An isoleucine sits in a surface loop of zebrafish leucine-rich repeat-containing protein 39 (lrrc39), a greasy side chain with acidic neighbours. It belongs to the site where a 124-residue nanobody is modelled to bind. Every gain, loss and tie below, like every structure, is computed rather than measured.

Target: MTGVTVCCGTVNSIKALWETRIKKTKDDLKKEKEQKDRRAVGRLTGAWEDRIILAKLKEKIVTEEGRVILRIEKEEWKTLPPALVQLSQIQEWQLHRIGLQRIPRFISSFQSLIVLDLSRNSVTEIPKEIGKLTRLRELLLSYNRVSYVPEELGCCENLEKLELAMNRDLDELPTQLSNLKKLSHLDLSMNQFTTIPDCVVNLPSLEWLDMGSNILETLPDNIHRMEKLHTLWLPRNELEYLPDNISRMKSLDTLVLSKNKLRDIPPLMEGMSNLRFVNFRDNPLTYDVTLPDLNEDVEEEENDREMFGREFMNFYIQEARKRGSQNFTSVLNVMLEGVSETA

Starting nanobody: EVQVVESGGGLVQPGGSLRLSCAASGFTFSSGSYAMAWYRQAPGNQHERVAIILGRGNTNYRDSVKGRFTISRDNAKNTGYLQMNSLKSEDTAVYYCATSYWSETGLRPELDYWGQGTQVTVSS

Predicted complex (target, then binder):
């Protein structure tokens, strides 16, 4: 209002108009100050927030046996702040159950990283910048949401352990993964692989492979190229047969094939002298075979030996060979007897 | 609750074509977290996987059907398909649609939910 008053009006009417104008002016000035203060606070809080965040991160750093470790567990950190780059001397990230959604691209600043353990988070991508981490020995990303592995992971020349278990949309790997000359431990269990990728078969130093709980239907014929592999976990797949070349895996000590669709055991596996632990349980093997000298009343020991172990495997192979010959001989004898009777 | 129902089977001459459908209910394909596969079983044989489409849309085929069969899905209709071309007598079987379901624990993909099957017969 203009502040113009009625010349002959009541004092109450003039006072009311004036009070309305005063209040509006005060409200306008308050809004301007609040907006100005918000702008100033925004500038100050930005710098203070960085300092506060950095101080919180420094509290999460521990030193164990000469290693500088960032350790956060069961505390919400959906993203990691850029201020973390100021702590680039960190050698290990141990970040579990923090709800992390992305590995930051600034990971490349952490040239001293040896272990990157992000297990049990919500990570969806491995950034290509991972390939700059040439000292990295362990990358642990099990129980995440990774659906794609970048070819740049093949540049991590010192990587020894890679865990990607339970990344439910993961179904392939880049061919460059075979460049990992030191990779000895690979966990790809609980994913959507339909075969063992060629890049895995071509890993020269692989000693331990878990591809259990995938959708494998076959194994590659060149599986024997994994010359150092001593442990192979393949339970809960859809394998229908094993390639004959599996018998050429000279280092294989442990082979788990439970809960597949195997009908038979390749006879050449009888010669696998290093194979100590082999599990064929829950496969539809053609022949029902019981090991000799088993006491039928000792159910616990019978269950421990059923479709399990090298002794069972070798006995099954011998029985399959024997029963196959008997069936052929029986068919031939019936045919010959029929001819003799007519003659 | 999760169900799949196959349709589109029938009698066809060698060289002919059929399109099988797999209608899903009790879940949606829209998340991209579900795999869908076609299996077949001839008398006296075990189920064999013919084709699979994975959560990301990647596909895999049995060697005997590569180039002849195409698996697909329409997430809006919650329906999967198997287009079968250049059919051969050895393709005669009951065809089953199977799909995965992630349990509350989410520990593994399993193709646990199967339909009743639809008969495909290829004969002259």
């Amino acid at each position: 209002m203009t502040g113009v008053t009625v010349c002959c009006g009541t004092v109450n009417s003039i006072k009311a108009l004036w009070e309305t104008r005063i209040k509006k002016t005060k409200d306008d000035l308050k809004k301007e100050k609040e907006q100005k203060d918000r702008r100033a606070v925004g500038r100050l809080t930005g710098a203070w927030e960085d300092r506060i965040i950095l101080a919180k991160l420094k509290e999460k750093i521990v030193t164990e046996e000469g290693r500088v470790i960032l350790r956060i567990e069961k505390e919400e950190w959906k993203t990691l702040p850029p201020a973390l780059v100021q702590l680039s001397q960190i050698q290990e990230w141990q970040l579990h159950r923090i709800g992390l959604q992305r590995i930051p691209r600034f990971i490349s600043s952490f040239q001293s990283l040896i272990v990157l353990d992000l297990s049990r988070n919500s990570v969806t991508e491995i950034p290509k910048e991972i390939g700059k981490l040439t000292r990295l020995r362990e990358l642990l990303l099990s129980y995440n949401r990774v659906s794609y592995v970048p070819e740049e992971l093949g540049c991590c020349e010192n990587l020894e352990k890679l865990e990607l278990a339970m990344n439910r949309d993961l179904d392939e790997l880049p061919t460059q993964l075979s460049n990992l000359k030191k990779l000895s431990h690979l966990d790809l269990s609980m994913n959507q692989f339909t075969t063992i990728p060629d890049c895995v078969v071509n890993l020269p130093s692989l000693e331990w492979l878990d591809m259990g709980s995938n959708i494998l239907e076959t194994l590659p014929d060149n599986i024997h190229r994994m010359e150092k592999l001593h442990t192979l976990w393949l339970p809960r797949n859809e394998l229908e047969y094993l390639p004959d070349n599996i018998s050429r895996m000279k280092s294989l000590d442990t082979l788990v094939l439970s809960k597949n669709k195997l009908r038979d055991i390749p006879p050449l596996m009888e010669g696998m002298s290093n194979l100590r632990f082999v599990n064929f349980r829950d496969n539809p093997l053609t022949y029902d075979v019981t090991l000799p000298d088993l006491n039928e009343d000792v159910e616990e020991e019978e269950n421990d030996r059923e479709m399990f172990g090298r002794e069972f495997m070798n006995f099954y192979i011998q029985e399959a060979r024997k029963r196959g010959s008997q069936n052929f001989t029986s068919v031939l004898n019936v045919m010959l007897e029929g001819v003799s009777e007519t003659a | 609750e999760v169900q799949v129902v196959e349709s589109g089977g029938g009698l066809v001459q060698p060289g002919g074509s059929l399109r099988l459908s797999c209608a899903a209910s009790g879940f949606t394909f829209s998340s991209g977290s579900y795999a869908m596969a076609w299996y077949r079983q001839a008398p006296g044989n075990q189920h064999e996987r013919v084709a699979i489409i994975l959560g990301r849309g990647n596909t895999n085929y049995r060697d005997s059907v590569k180039g002849r069969f195409t698996i697909s899905r329409d997430n809006a209709k919650n329906t999967g398909y198997l287009q079968m071309n250049s059919l051969k007598s050895e393709d005669t079987a009951v065809y089953y649609c199977a799909t995965s379901y992630w349990s509350e624990t989410g520990l593994r993909p399993e193709l646990d939910y199967w339909g009743q099957g639809t008969q495909v017969t290829v004969s002259s």

Numbering is sequential along each chain, with no antibody scheme. The isoleucine is target I215, which the binder meets with R49 and I52. The binder's framework also engages target E217, E238 and E240, its CDR2 loop covers target D171 and Q192, and CDR3 reaches target R168 and M190. Each design is built on the template, the best sequence so far.

Imagine a binder that differs from the start only by L107->F. How would its affinity compare?

Result: Predicted affinity is roughly unchanged. In CDR3, the leucine only grazes target M166 and M190. Phenylalanine rests against target R236, but binder R108 stops doing so, suggesting an even trade.

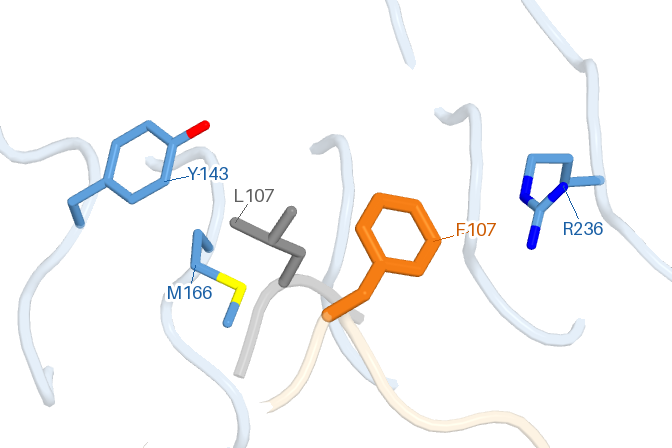
L107->F with target Y143, M166 and R236, showing the old side chain in gray, the new in orange and target residues in blue. Throughout, dashed lines are the polar contacts of just the one model drawn; a bond that most other predictions lack is treated as absent in the text.

What does S100->D do to the bound state?

Result: It is predicted to be strongly destabilised. This CDR3 serine has no steady target contact, and with aspartate the binder cannot be placed reliably. Repulsion from the acidic site is plausible, though there are no contacts to confirm it.

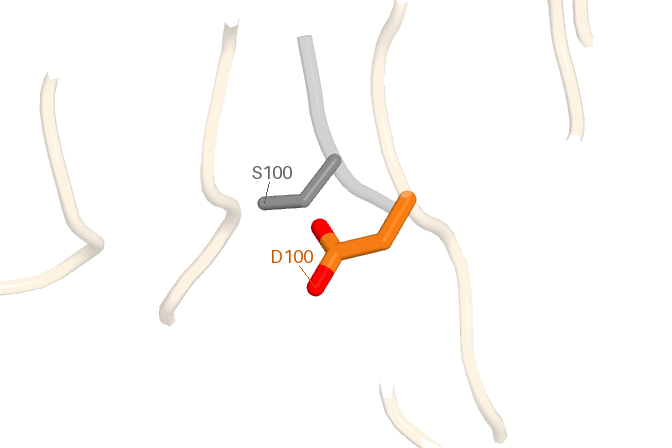
S100->D, with no target residue close enough to draw.

Does S100->K tend to improve or spoil binding?

Result: It greatly improves predicted binding, and this design becomes the template. Unlike serine, lysine lies against target I215 and forms a salt bridge with E238. The pose shifts, bringing binder W102 onto I215 too. A long carbon chain with a positive tip seems well matched to a greasy spot beside an acid.

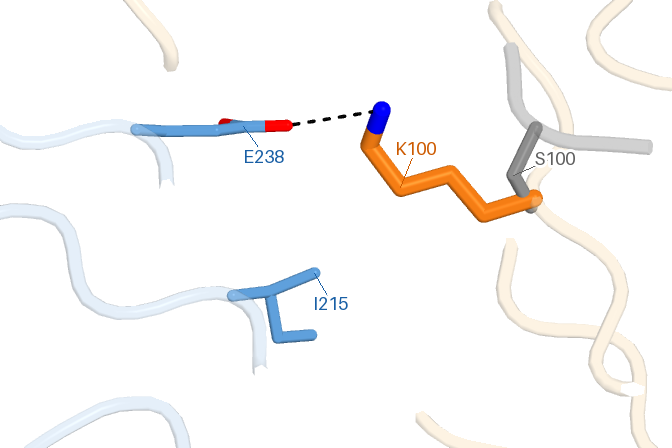
S100->K with target I215 and E238.

Does S33->W improve binding?

Result: No, predicted binding is worse. The CDR1 serine hydrogen-bonds to target D169, whereas tryptophan leans on target R168. The added bulk apparently fails to repay the lost bond, even with new CDR3 contacts.

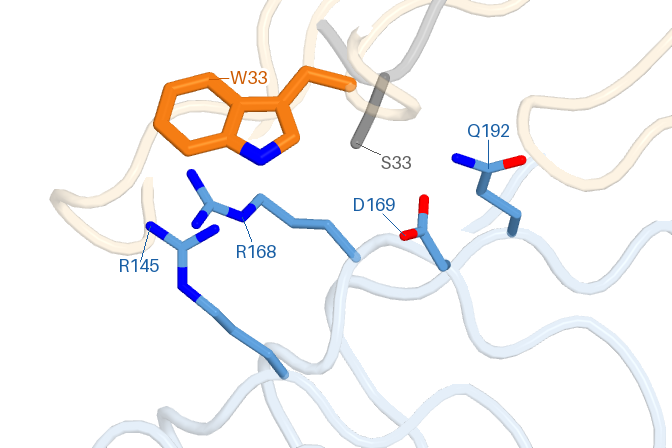
S33->W with target R145, R168, D169 and Q192.

How would affinity compare with the template's after L107->H?

Result: Computed affinity is probably lower. Leucine has no steady partner in this template, while histidine meets target M190. However, binder W102 loses its packing against target R168, and binder R108 approaches the like-charged target R236. Either could offset the new contact.

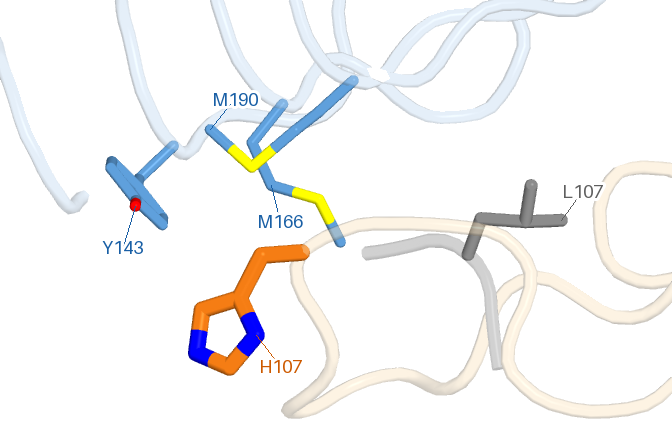
L107->H with target Y143, M166 and M190, the old binder overlaid on the new pose.

How does L107->S affect the bound state?

Result: The modelled complex is probably destabilised. Serine merely brushes target M166, binder W102 leaves target I215, and binder R108 again nears target R236. The small side chain seems to offer little in compensation.

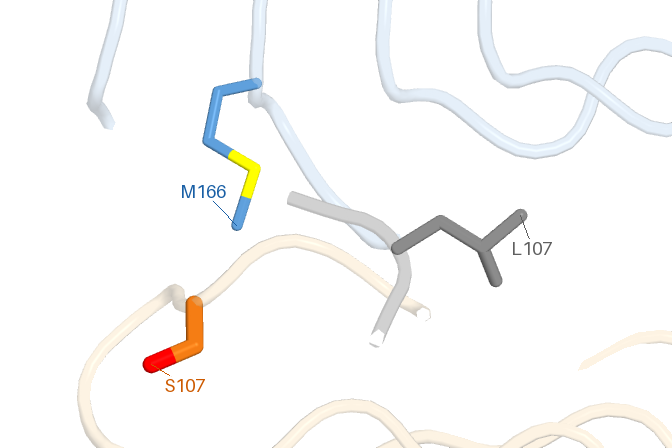
L107->S with target M166, the old binder overlaid on the new pose.

Would L107->W help or hinder binding?

Result: It is predicted to help, and W107 joins K100 in the template. The pose shifts, and where leucine has no steady contact, tryptophan lies against target I215, N237 and E238. Binder W102 also gains a backbone hydrogen bond to target R168. The large double ring may span a surface that phenylalanine, histidine and serine do not, although phenylalanine is tested only on the earlier template.

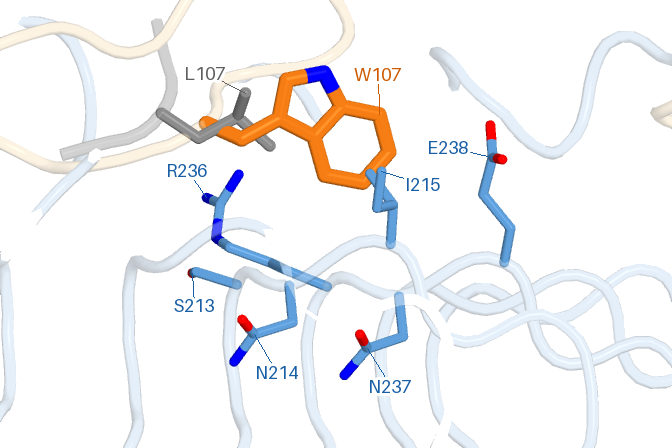
L107->W with target S213, N214, I215, R236, N237 and E238, the old binder overlaid on the new pose.

Does N58->H + W107->T improve binding?

Result: No, the pair weakens predicted binding. In CDR2, histidine keeps asparagine's hydrogen bond to target D171 and adds contact with E172. Threonine gives up tryptophan's packing against target I215, N237 and E238, only skimming M166 as the pose shifts. That loss is the likelier cause, but neither substitution is tested alone.

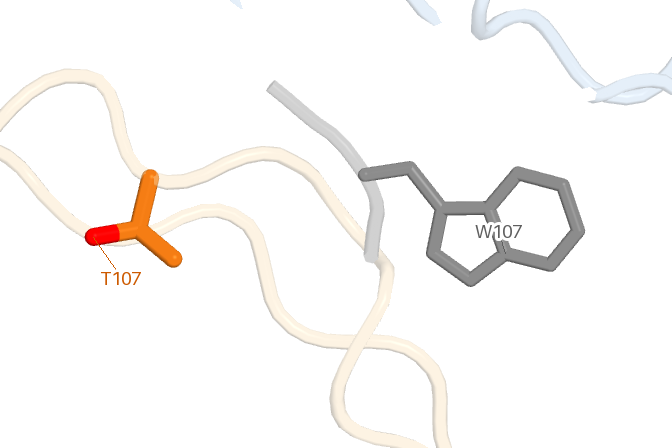
W107->T, the old binder overlaid on the new pose, with no target residue close enough to draw.

Suppose the only change to the template is L54->N. Where does affinity land?

Result: It is predicted to fall. The CDR2 leucine touches target D171 and T194. Asparagine hydrogen-bonds to D171 but lets go of T194, and binder N58 loses its own hold on D171. The new bond may simply displace an existing one while sacrificing packing.

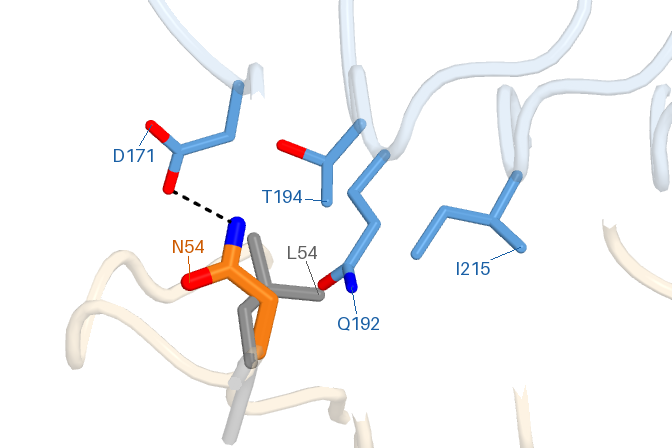
L54->N with target D171, Q192, T194 and I215.

What is the impact of L54->T + R56->K on the bound state?

Result: The modelled complex is stabilised, and both substitutions enter the template. Threonine hydrogen-bonds to target D171 and touches Q192, without dislodging binder N58 as asparagine does. Lysine, also in CDR2, keeps arginine's bond to the target S147 backbone and its salt bridges with D171 and E172, adding packing against D171. The pair appears to fit this acidic patch more snugly, though neither substitution can take sole credit.

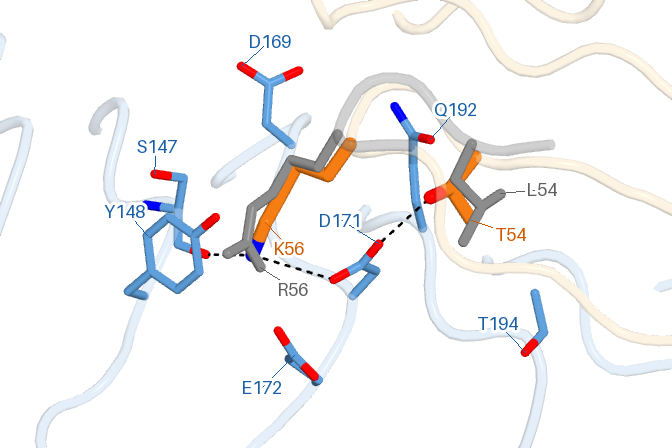
L54->T + R56->K with target S147, Y148, D169, D171, E172, Q192 and T194.

Does Y61->M tend to strengthen or weaken binding?

Result: It seems to do neither in the prediction, so the template keeps tyrosine. At the end of CDR2, Y61 makes only glancing contact with target E217, and methionine finds no steady partner. There is probably little at stake here.

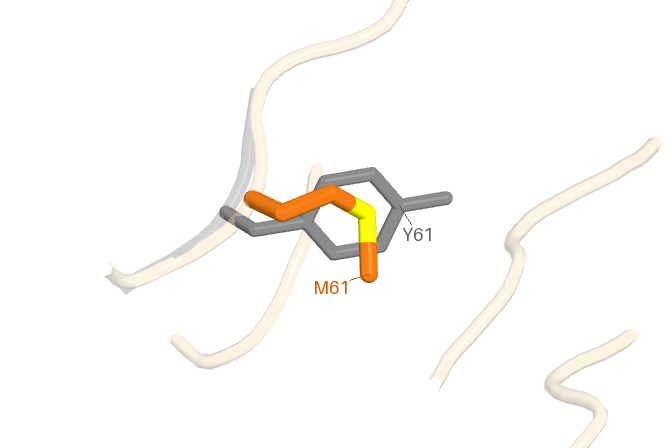
Y61->M, with no target residue close enough to draw.

Does G55->S improve binding?

Result: Yes, predicted binding improves, and S55 joins the template. This CDR2 glycine bonds to target Q192 through its backbone. Serine preserves that bond and adds side-chain hydrogen bonds to target D169 and Q192, while binder N58 gains one to target E172. A small hydroxyl seems to suit these polar neighbours.

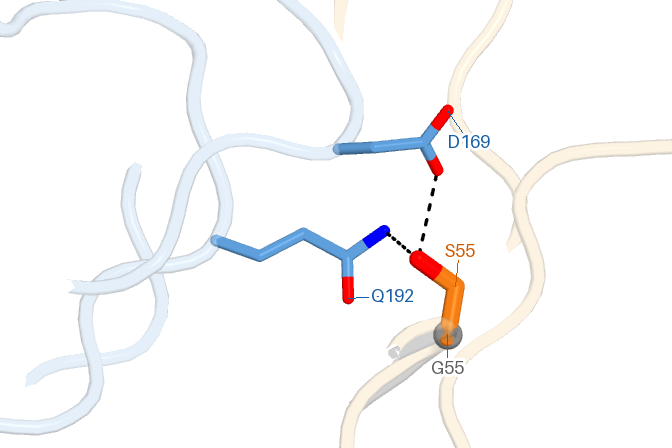
G55->S with target D169 and Q192.

Picture the template with W102->E. How would its affinity compare?

Result: Expected affinity is far lower. The CDR3 tryptophan nestles among target R168, N191, Q192 and I215, with hydrogen bonds to R168 and the N191 backbone. With glutamate, no reliable binding arrangement emerges. Losing the broad ring and adding negative charge near an acidic surface may both contribute.

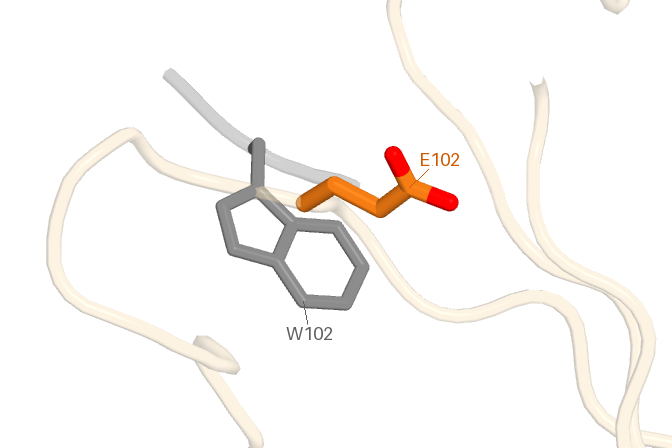
W102->E, the old binder overlaid on the new pose, with no target residue close enough to draw.

How does the bound state respond to S55->Y?

Result: Its predicted stability is about the same, and serine stays. Tyrosine retains the backbone bond to target Q192 but exchanges serine's side-chain hydrogen bonds for packing against target D169. The gains and losses appear to balance.

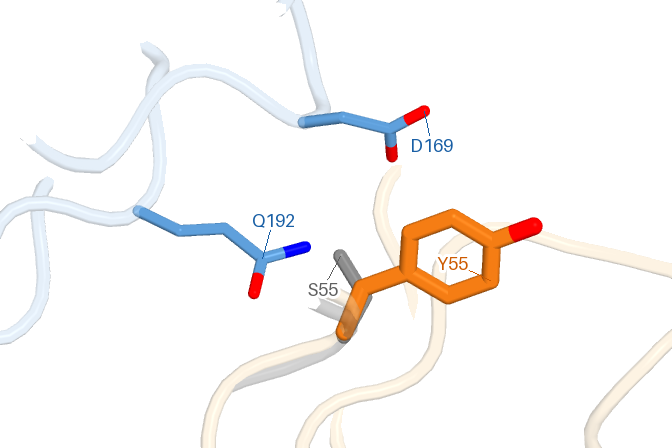
S55->Y with target D169 and Q192.

The best design overall carries L54->T + G55->S + R56->K + S100->K + L107->W. It ranks far above the start, with a confidently predicted interface.

Best design: EVQVVESGGGLVQPGGSLRLSCAASGFTFSSGSYAMAWYRQAPGNQHERVAIITSKGNTNYRDSVKGRFTISRDNAKNTGYLQMNSLKSEDTAVYYCATKYWSETGWRPELDYWGQGTQVTVSS

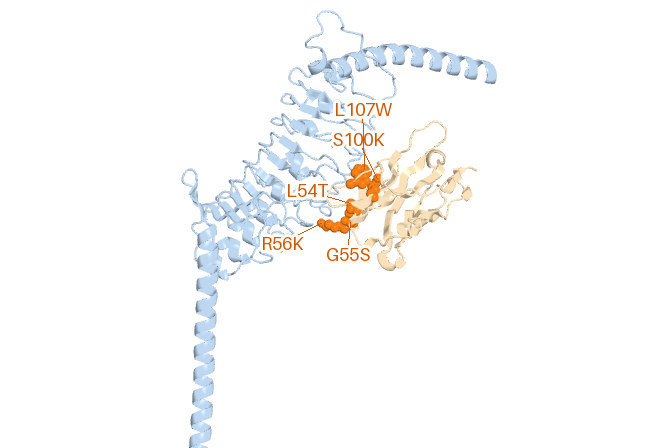
The whole final complex, with the target in pale blue, the binder in pale orange and side chains that differ from the start as orange spheres.

For this target, the predictions favor a CDR3 with tryptophans at 102 and 107 around target I215, and a lysine at 100 to pair with target E238. In CDR2, they favor threonine at 54 together with lysine at 56 against the target's D171 and E172 patch. Binder position 55 does best with a side chain that reaches target D169, whether serine or tyrosine. Framework residues Y39, R49 and R62 hold the target's glutamates, though no design varies them.

The predictions argue against acidic residues at binder positions 100 and 102, tryptophan at 33, asparagine at 54 and probably smaller polar side chains at 107. Across this site, they tend to favor new contacts that leave the neighbouring hydrogen bonds intact.